The target is a putative viral acyltransferase: MIIKVPEKDLHIIWNEVEPLIKKALDDCYTSDDILKGLIKNNFQLFISWNNKVESAVVTEVAQYPQKKVCRYFLAGGSNMNNWLEPIQQEIEKFAKLNQCQSIEVAGRKGWARKLKGYEQKIYLFSKEI

The starting design is a 92-residue minibinder: PGTRVLVEAEYEVRVRLRDGRVRVERGSASHVIVDDEPLPEQHQAFLAIVALLQIRKRVEREVARRGRLLSLRQKGVVDVNGRFADFLKASN

A model of the two together, with the target as the first chain:
């Protein structure tokens, strides 16, 4: 079962979600940064339940000057084949309700192999200074 | 004028006892979550999941006194404000 977590009740489920999200973090965010963003409605949290919290997906609605998009920001969990398609359906429903014109994936090449109907648009290059 | 979510669950656990034997145990438990506001259906479904999670944690603690939990399955029935709610399917 896929559920969008209500913002006021994040604290109830956070102990189950945080370990899943933590594995997907890079050096730009801590789990506390994600939680603060969820509380402020800068992010959305979707979970899958299969006898336990099996996965957590964090999304972001981004408003560009000419386009509104929903993006997969972070995802963590196990048994991806159990929840990937149902959670995509819930996120697409949410994105449509929020007048998003497209959905995009932030970052991970492993995601691109599992998602159907997505087109690679850009590359991100970085250099330490 | 609020929200009361009651979950009643039947569960089955497999536990490795301290003497090394594996035992299958069955039981039932319930959990109630109350909110002062009348919550929408999707939020009620979330609270039902939270209630199942609390039942799972309670069973895990009880099993830990006797051995190591190998697996836990549960099947819940949900009542919202005294009415049956079919949010949960038998998924265990």
């Amino acid at each position: 079962m896929i559920i969008k977590v209500p913002e006021k009740d994040l604290h109830i489920i956070w102990n189950e979600v945080e370990p899943l999200i933590k594995k997907a973090l890079d050096d730009c965010y801590t789990s506390d940064d994600i939680l603060k963003g969820l509380i402020k409605n800068n992010f959305q949290l979707f979970i899958s339940w299969n006898n336990k919290v099996e996965s957590a997906v964090v999304t972001e609605v981004a408003q560009y000057p000419q386009k509104k998009v929903c993006r997969y920001f972070l995802a963590g969990g196990s048994n991806m084949n159990n929840w990937l398609e149902p959670i995509q359906q819930e996120i697409e429903k949410f994105a449509k309700l929020n007048q998003c014109q497209s959905i995009e994936v932030a970052g991970r090449k492993g995601w691109a192999r599992k998602l159907k109907g997505y087109e690679q648009k850009i590359y991100l290059f970085s250099k330490e200074i | 004028p609020g929200t009361r979510v009651l979950v009643e669950a039947e569960y089955e656990v497999r536990v490795r006892l301290r003497d090394g034997r594996v035992r299958v145990e069955r039981g039932s438990a319930s959990h109630v979550i109350v909110d002062d506001e009348p919550l929408p259906e999707q939020h009620q479904a979330f609270l039902a999941i939270v209630a199942l999670l609390q039942i799972r944690k309670r069973v895990e603690r009880e099993v830990a006194r006797r051995g190591r939990l190998l697996s836990l399955r549960q099947k819940g029935v949900v009542d919202v404000n005294g009415r049956f709610a079919d949010f949960l399917k038998a998924s265990n």

The site spans the target's M1 to K4 and W49 in strands, V5, P6, K8, D9, N51 and K52 in loops, and I12, I13 and E16 in helix. The binder meets it mainly with its first helix. Every structure and binding effect here is a computed estimate, not a measurement. Substitutions are always in the binder, and each candidate is built on and compared with the incumbent, the best design so far.

Q: Does L52M lose or gain predicted affinity relative to the incumbent?

A: Neither, so the incumbent stays. From the binder's helix, methionine rests against target W49 as leucine does, one hydrophobic side chain standing in for another.

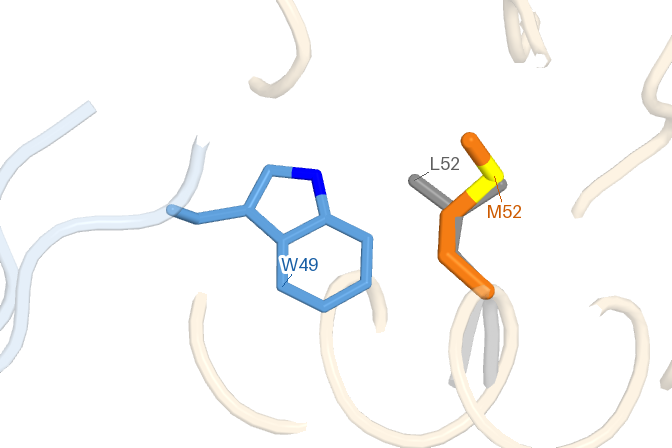
L52M beside target W49, with the old side chain gray, the new one orange and the target blue. Dashes in these pictures mark polar contacts in a single prediction; the description keeps to bonds found in a majority of the models.

Q: Better, worse or a tie: L39A, R56T, L72F and R73I together?

A: Far worse, by prediction. In the incumbent, helix residue R56 hydrogen-bonds to the target's N51 backbone, strand residues L72 and R73 graze N51, and loop residue L39 grazes target K8. The candidate cannot be placed reliably, and no single substitution can be blamed.

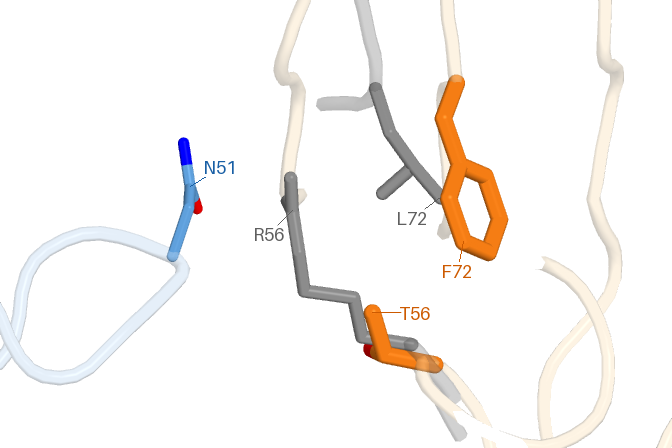
R56T and L72F with target N51.

Q: Is L53Y good or bad for binding?

A: Bad, the prediction says. Helix residue L53 lies against target E16 and W49, and with tyrosine the binding geometry becomes uncertain. The larger ring may not fit there.

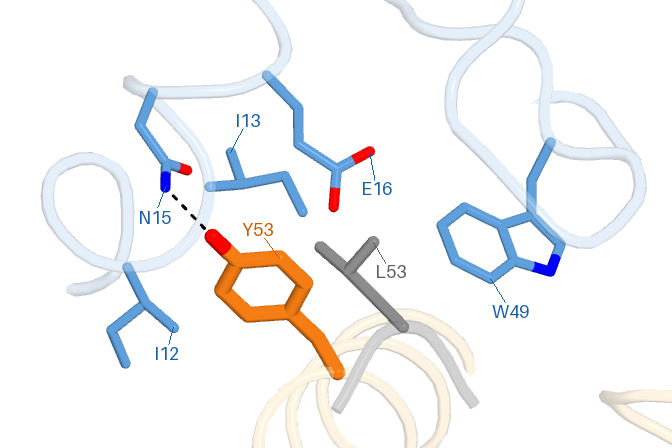
L53Y among target I12, I13, N15, E16 and W49.

Q: Does D35R push the predicted affinity up or down?

A: Up, by a large margin, making this the incumbent. The aspartate, on the binder's second strand, only brushes target K8, whereas arginine forms a salt bridge with target D9. A long, positive side chain seems well suited to reaching that acid.

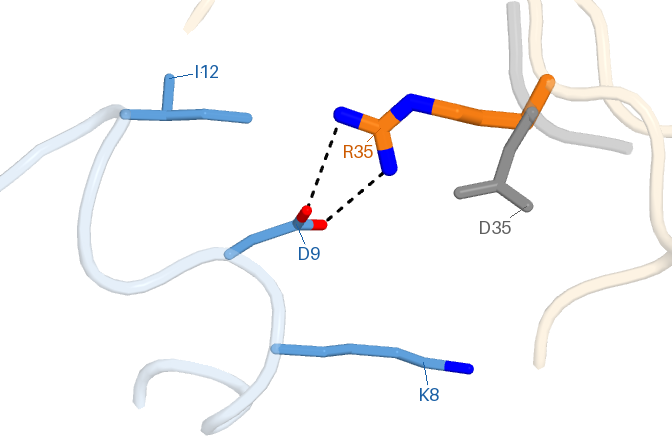
D35R with target K8, D9 and I12.

Q: Does L52K gain affinity or lose it?

A: It is predicted to lose affinity. Lysine still touches target W49, but the backbone hydrogen bond from binder Q74 to target N51 disappears. A charged tip may suit this spot less well than leucine.

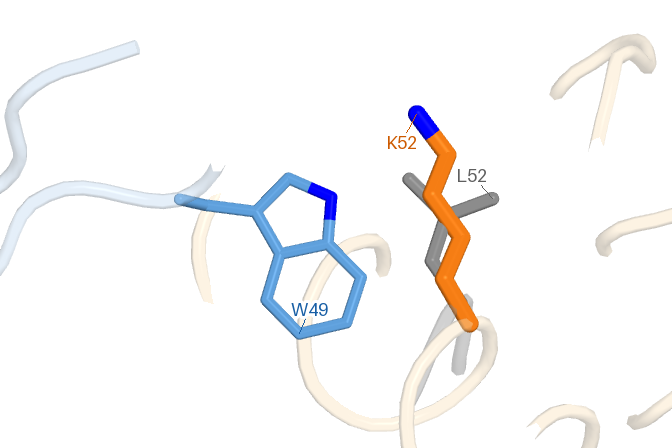
L52K next to target W49.

Q: How would you tag P40D with Q74L: better, worse or tie?

A: Better in the prediction, and both are carried forward. Loop position 40 has no lasting target contact either way, and strand position 74 hydrogen-bonds to target N51 through its backbone with either side chain. The contacts do not explain the gain.

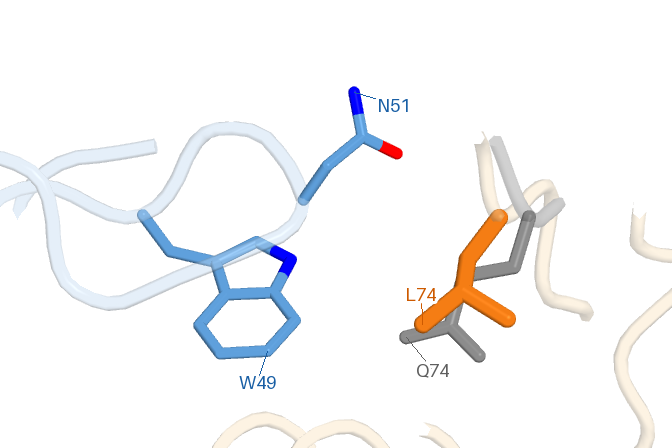
Q74L with target W49 and N51.

Q: Good or bad for binding: V77E?

A: Bad, as modelled. Neither residue at this third-strand position holds onto the target, yet binder H43 loses its contact with target K8. Glutamate favors strands less than valine does, so the effect may travel through the binder's fold.

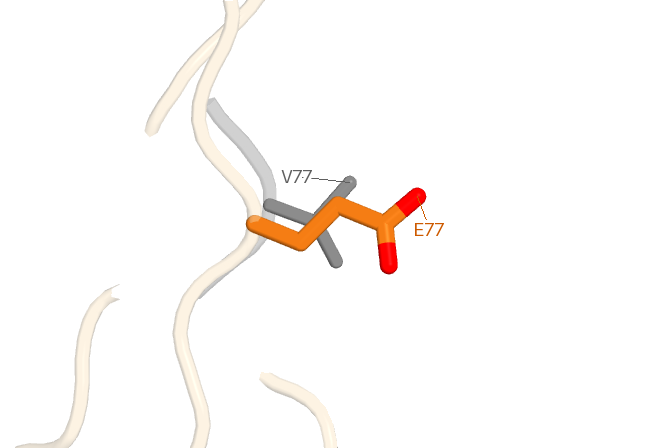
V77E, with no target residue close enough to be drawn.

Q: Which way does L88F move the affinity, up or down?

A: Neither direction, the prediction suggests, so L88 stays. Both side chains touch target M1 from the binder's fourth strand, and the ring brings no apparent advantage.

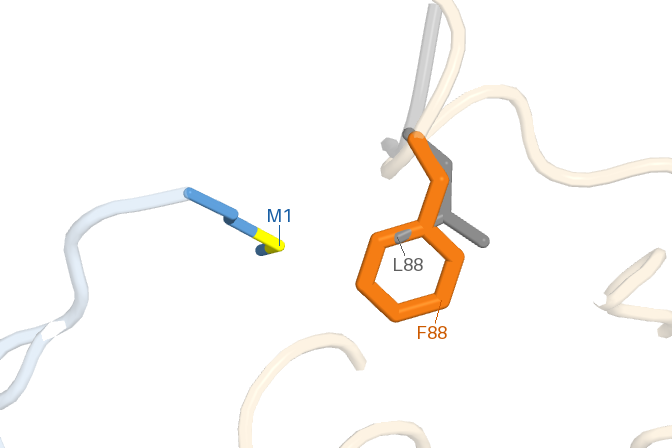
L88F beside target M1.

Q: Would you expect I49F to lose or gain affinity?

A: It loses a great deal of predicted affinity. Phenylalanine meets the same target residues from the helix, M1, I3 and W49, but binder R56 parts from target K52, and binder L74 loses its backbone hydrogen bond to target N51. The bulkier ring probably pushes neighboring parts of the interface apart.

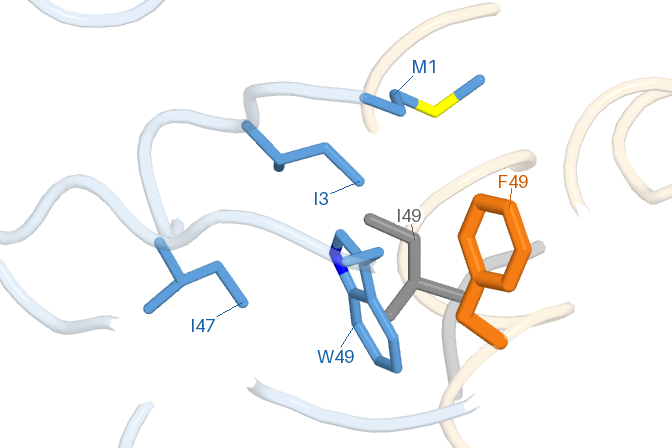
I49F among target M1, I3, I47 and W49.

Q: On the present incumbent, is L52M better, worse or a tie?

A: Worse, by prediction. Methionine again keeps the contact with target W49, so the contacts do not show why the earlier tie becomes a loss. It offers no advantage over leucine in either setting.

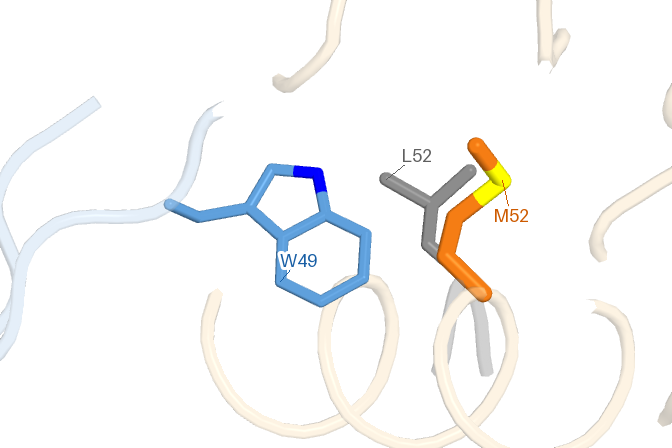
L52M against target W49.

Q: Is Q42Y good for binding, or bad?

A: It is predicted to be bad. Helix residue Q42 touches target I3. Tyrosine keeps that contact, leans on target K4 and hydrogen-bonds to its backbone. These additions do not explain the loss, though accommodating the ring may carry a cost.

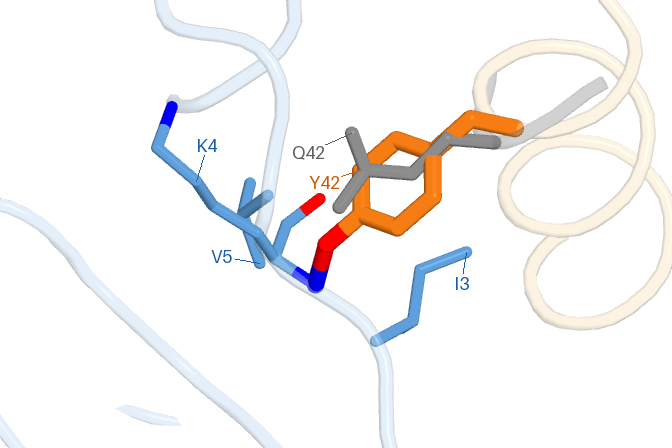
Q42Y with target I3, K4 and V5.

Q: Does Q42N send the affinity up or down?

A: Up, as computed, and it becomes the incumbent. Asparagine keeps the contact with target I3 and adds a hydrogen bond to the target's K4 backbone. Tyrosine makes that bond too, so the advantage plausibly lies in making it with a compact side chain.

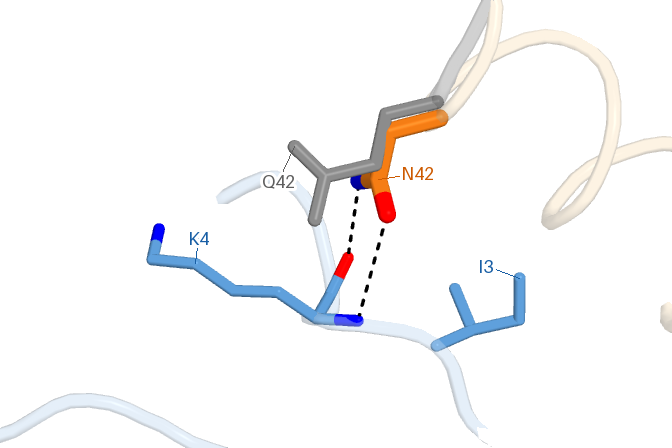
Q42N with target I3 and K4.

Q: Do V50P and K89I together lose or gain affinity?

A: They lose heavily in the prediction, and no dependable arrangement emerges. In the incumbent, V50 sits against target I12, while strand residue K89 has no stable contact. Proline within the binding helix is a natural suspect, since it breaks backbone hydrogen bonding, but it is not tested alone.

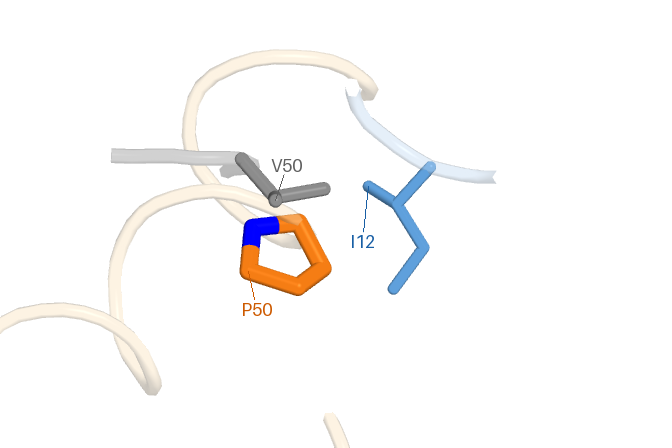
V50P beside target I12.

Q: Better, worse or tie for K75V with K89I?

A: Far worse, as modelled. Strand position 75 stays clear of the target, and I89 grazes target M1. Binder A90 and S91 gain hydrogen bonds to target W49 and N51, and binder N42 settles against target K4. However, the helix loses contacts from A45, L52 and R56 to target I3, W49 and N51, respectively. The binder seems to shift at its helix's expense.

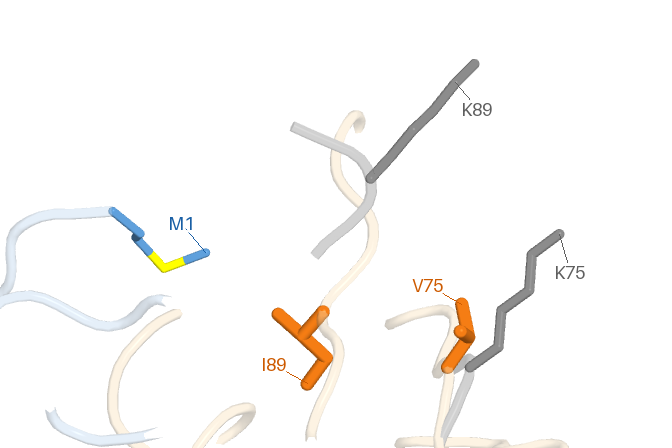
K89I and K75V near target M1, with the old binder laid onto the new pose.

Q: Good or bad for binding: R35S, N42Q, L72Y and R73L combined?

A: Very bad, by prediction. S35 gives up the salt bridge to target D9, and Q42 the hydrogen bond to the target's K4 backbone. Y72 now rests on target N51, which L73 skims as arginine does. Undoing two earlier gains probably accounts for much of the drop, though the effects cannot be separated.

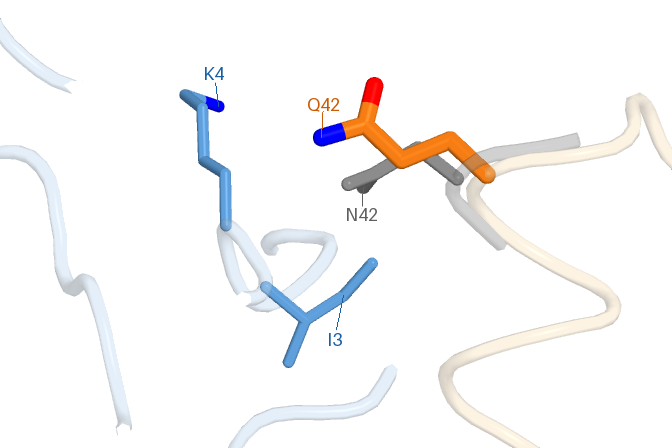
N42Q with target I3 and K4.

Q: Does K89I alone push the affinity up or down?

A: Down, in the prediction. Isoleucine again grazes target M1, with the same gains at binder N42, A90 and S91. Binder H43, A45 and I49 lose touch with target K8, I3 and M1, respectively. The drop is smaller than with K75V or V50P alongside, suggesting that each of those adds harm.

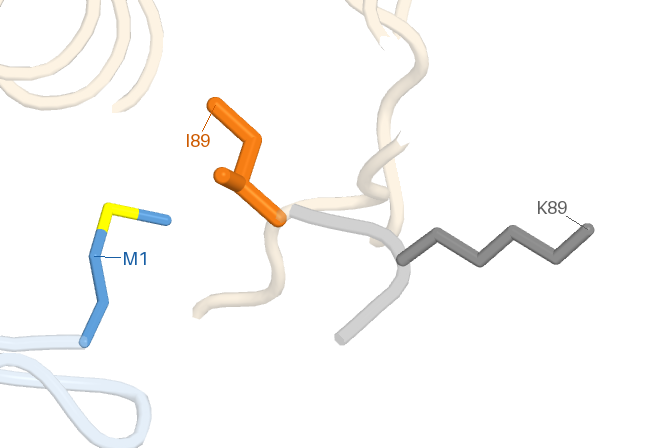
K89I near target M1, with the old binder laid onto the new pose.

Q: Does the combination of G2A, R56M, D79Y and D86F lose or gain affinity?

A: It gains predicted affinity, and all four are kept. F86, on the fourth strand, reaches target M1, which the aspartate does not. M56 gives up arginine's contacts with target N51 and K52, while loop position 2 and strand position 79 remain without steady contacts. Binder K89 gains a backbone hydrogen bond to target W49, binder A90 rests on W49, and binder N42 leans on target K4. The same H43, A45 and I49 contacts vanish as with K89I, so those losses alone cannot decide the outcome. Covering M1 with a hydrophobic ring may help, but no substitution is isolated.

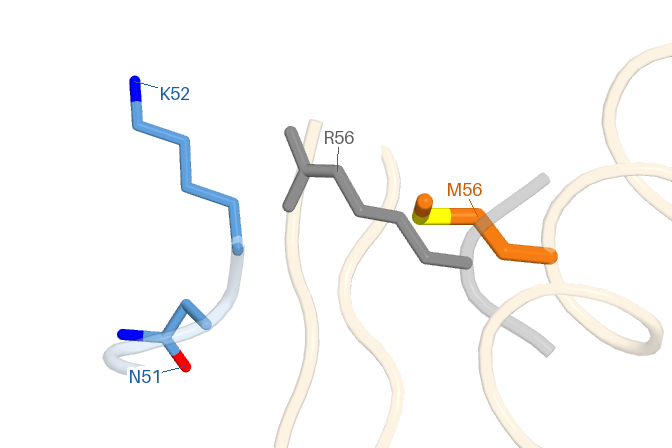
R56M with target N51 and K52.

This last incumbent is the best design overall, with a confidently modelled interface and far better predicted binding than the start: PATRVLVEAEYEVRVRLRDGRVRVERGSASHVIVRDEPLDENHQAFLAIVALLQIMKRVEREVARRGRLLSLRLKGVVYVNGRFAFFLKASN

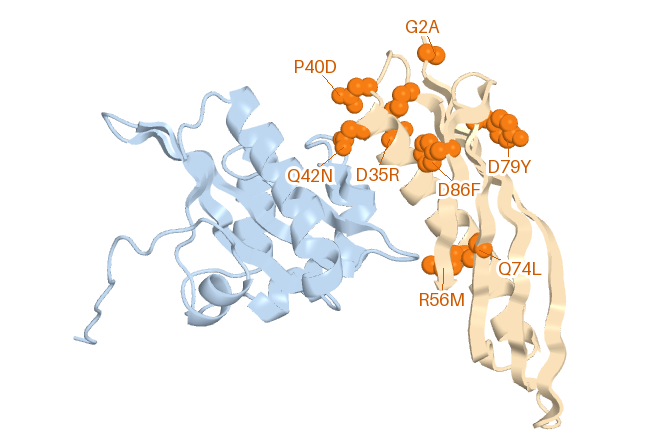
The final complex, with the target pale blue, the binder pale orange and side chains that differ from the start as orange spheres.

For this target, the predictions favor a helix with a closely fitted hydrophobic face. Binder F46 covers target I3, V5, P6, D9 and I13, binder I49 meets I3 and W49, V50 meets I12, and L53 meets E16 and W49. Aliphatic side chains fare better than aromatic rings at 49 and 53, and neither methionine nor lysine improves on leucine at 52.

Around that face, they favor well-placed polar groups, above all arginine at 35 for target D9 and a compact asparagine at 42 for the target's K4 backbone. Binder H43, E37 and K57 pair with target D9, K8 and E16, respectively, although these positions, like F46, are never varied. The fourth strand completes the interface, with hydrophobic F86 and L88 on target M1 and backbone hydrogen bonds from K89 and S91 to target W49 and N51.

The predictions argue against tyrosine at 42, glutamate at 77, isoleucine at 89 and probably proline within the helix, even where such a substitution brings new contacts.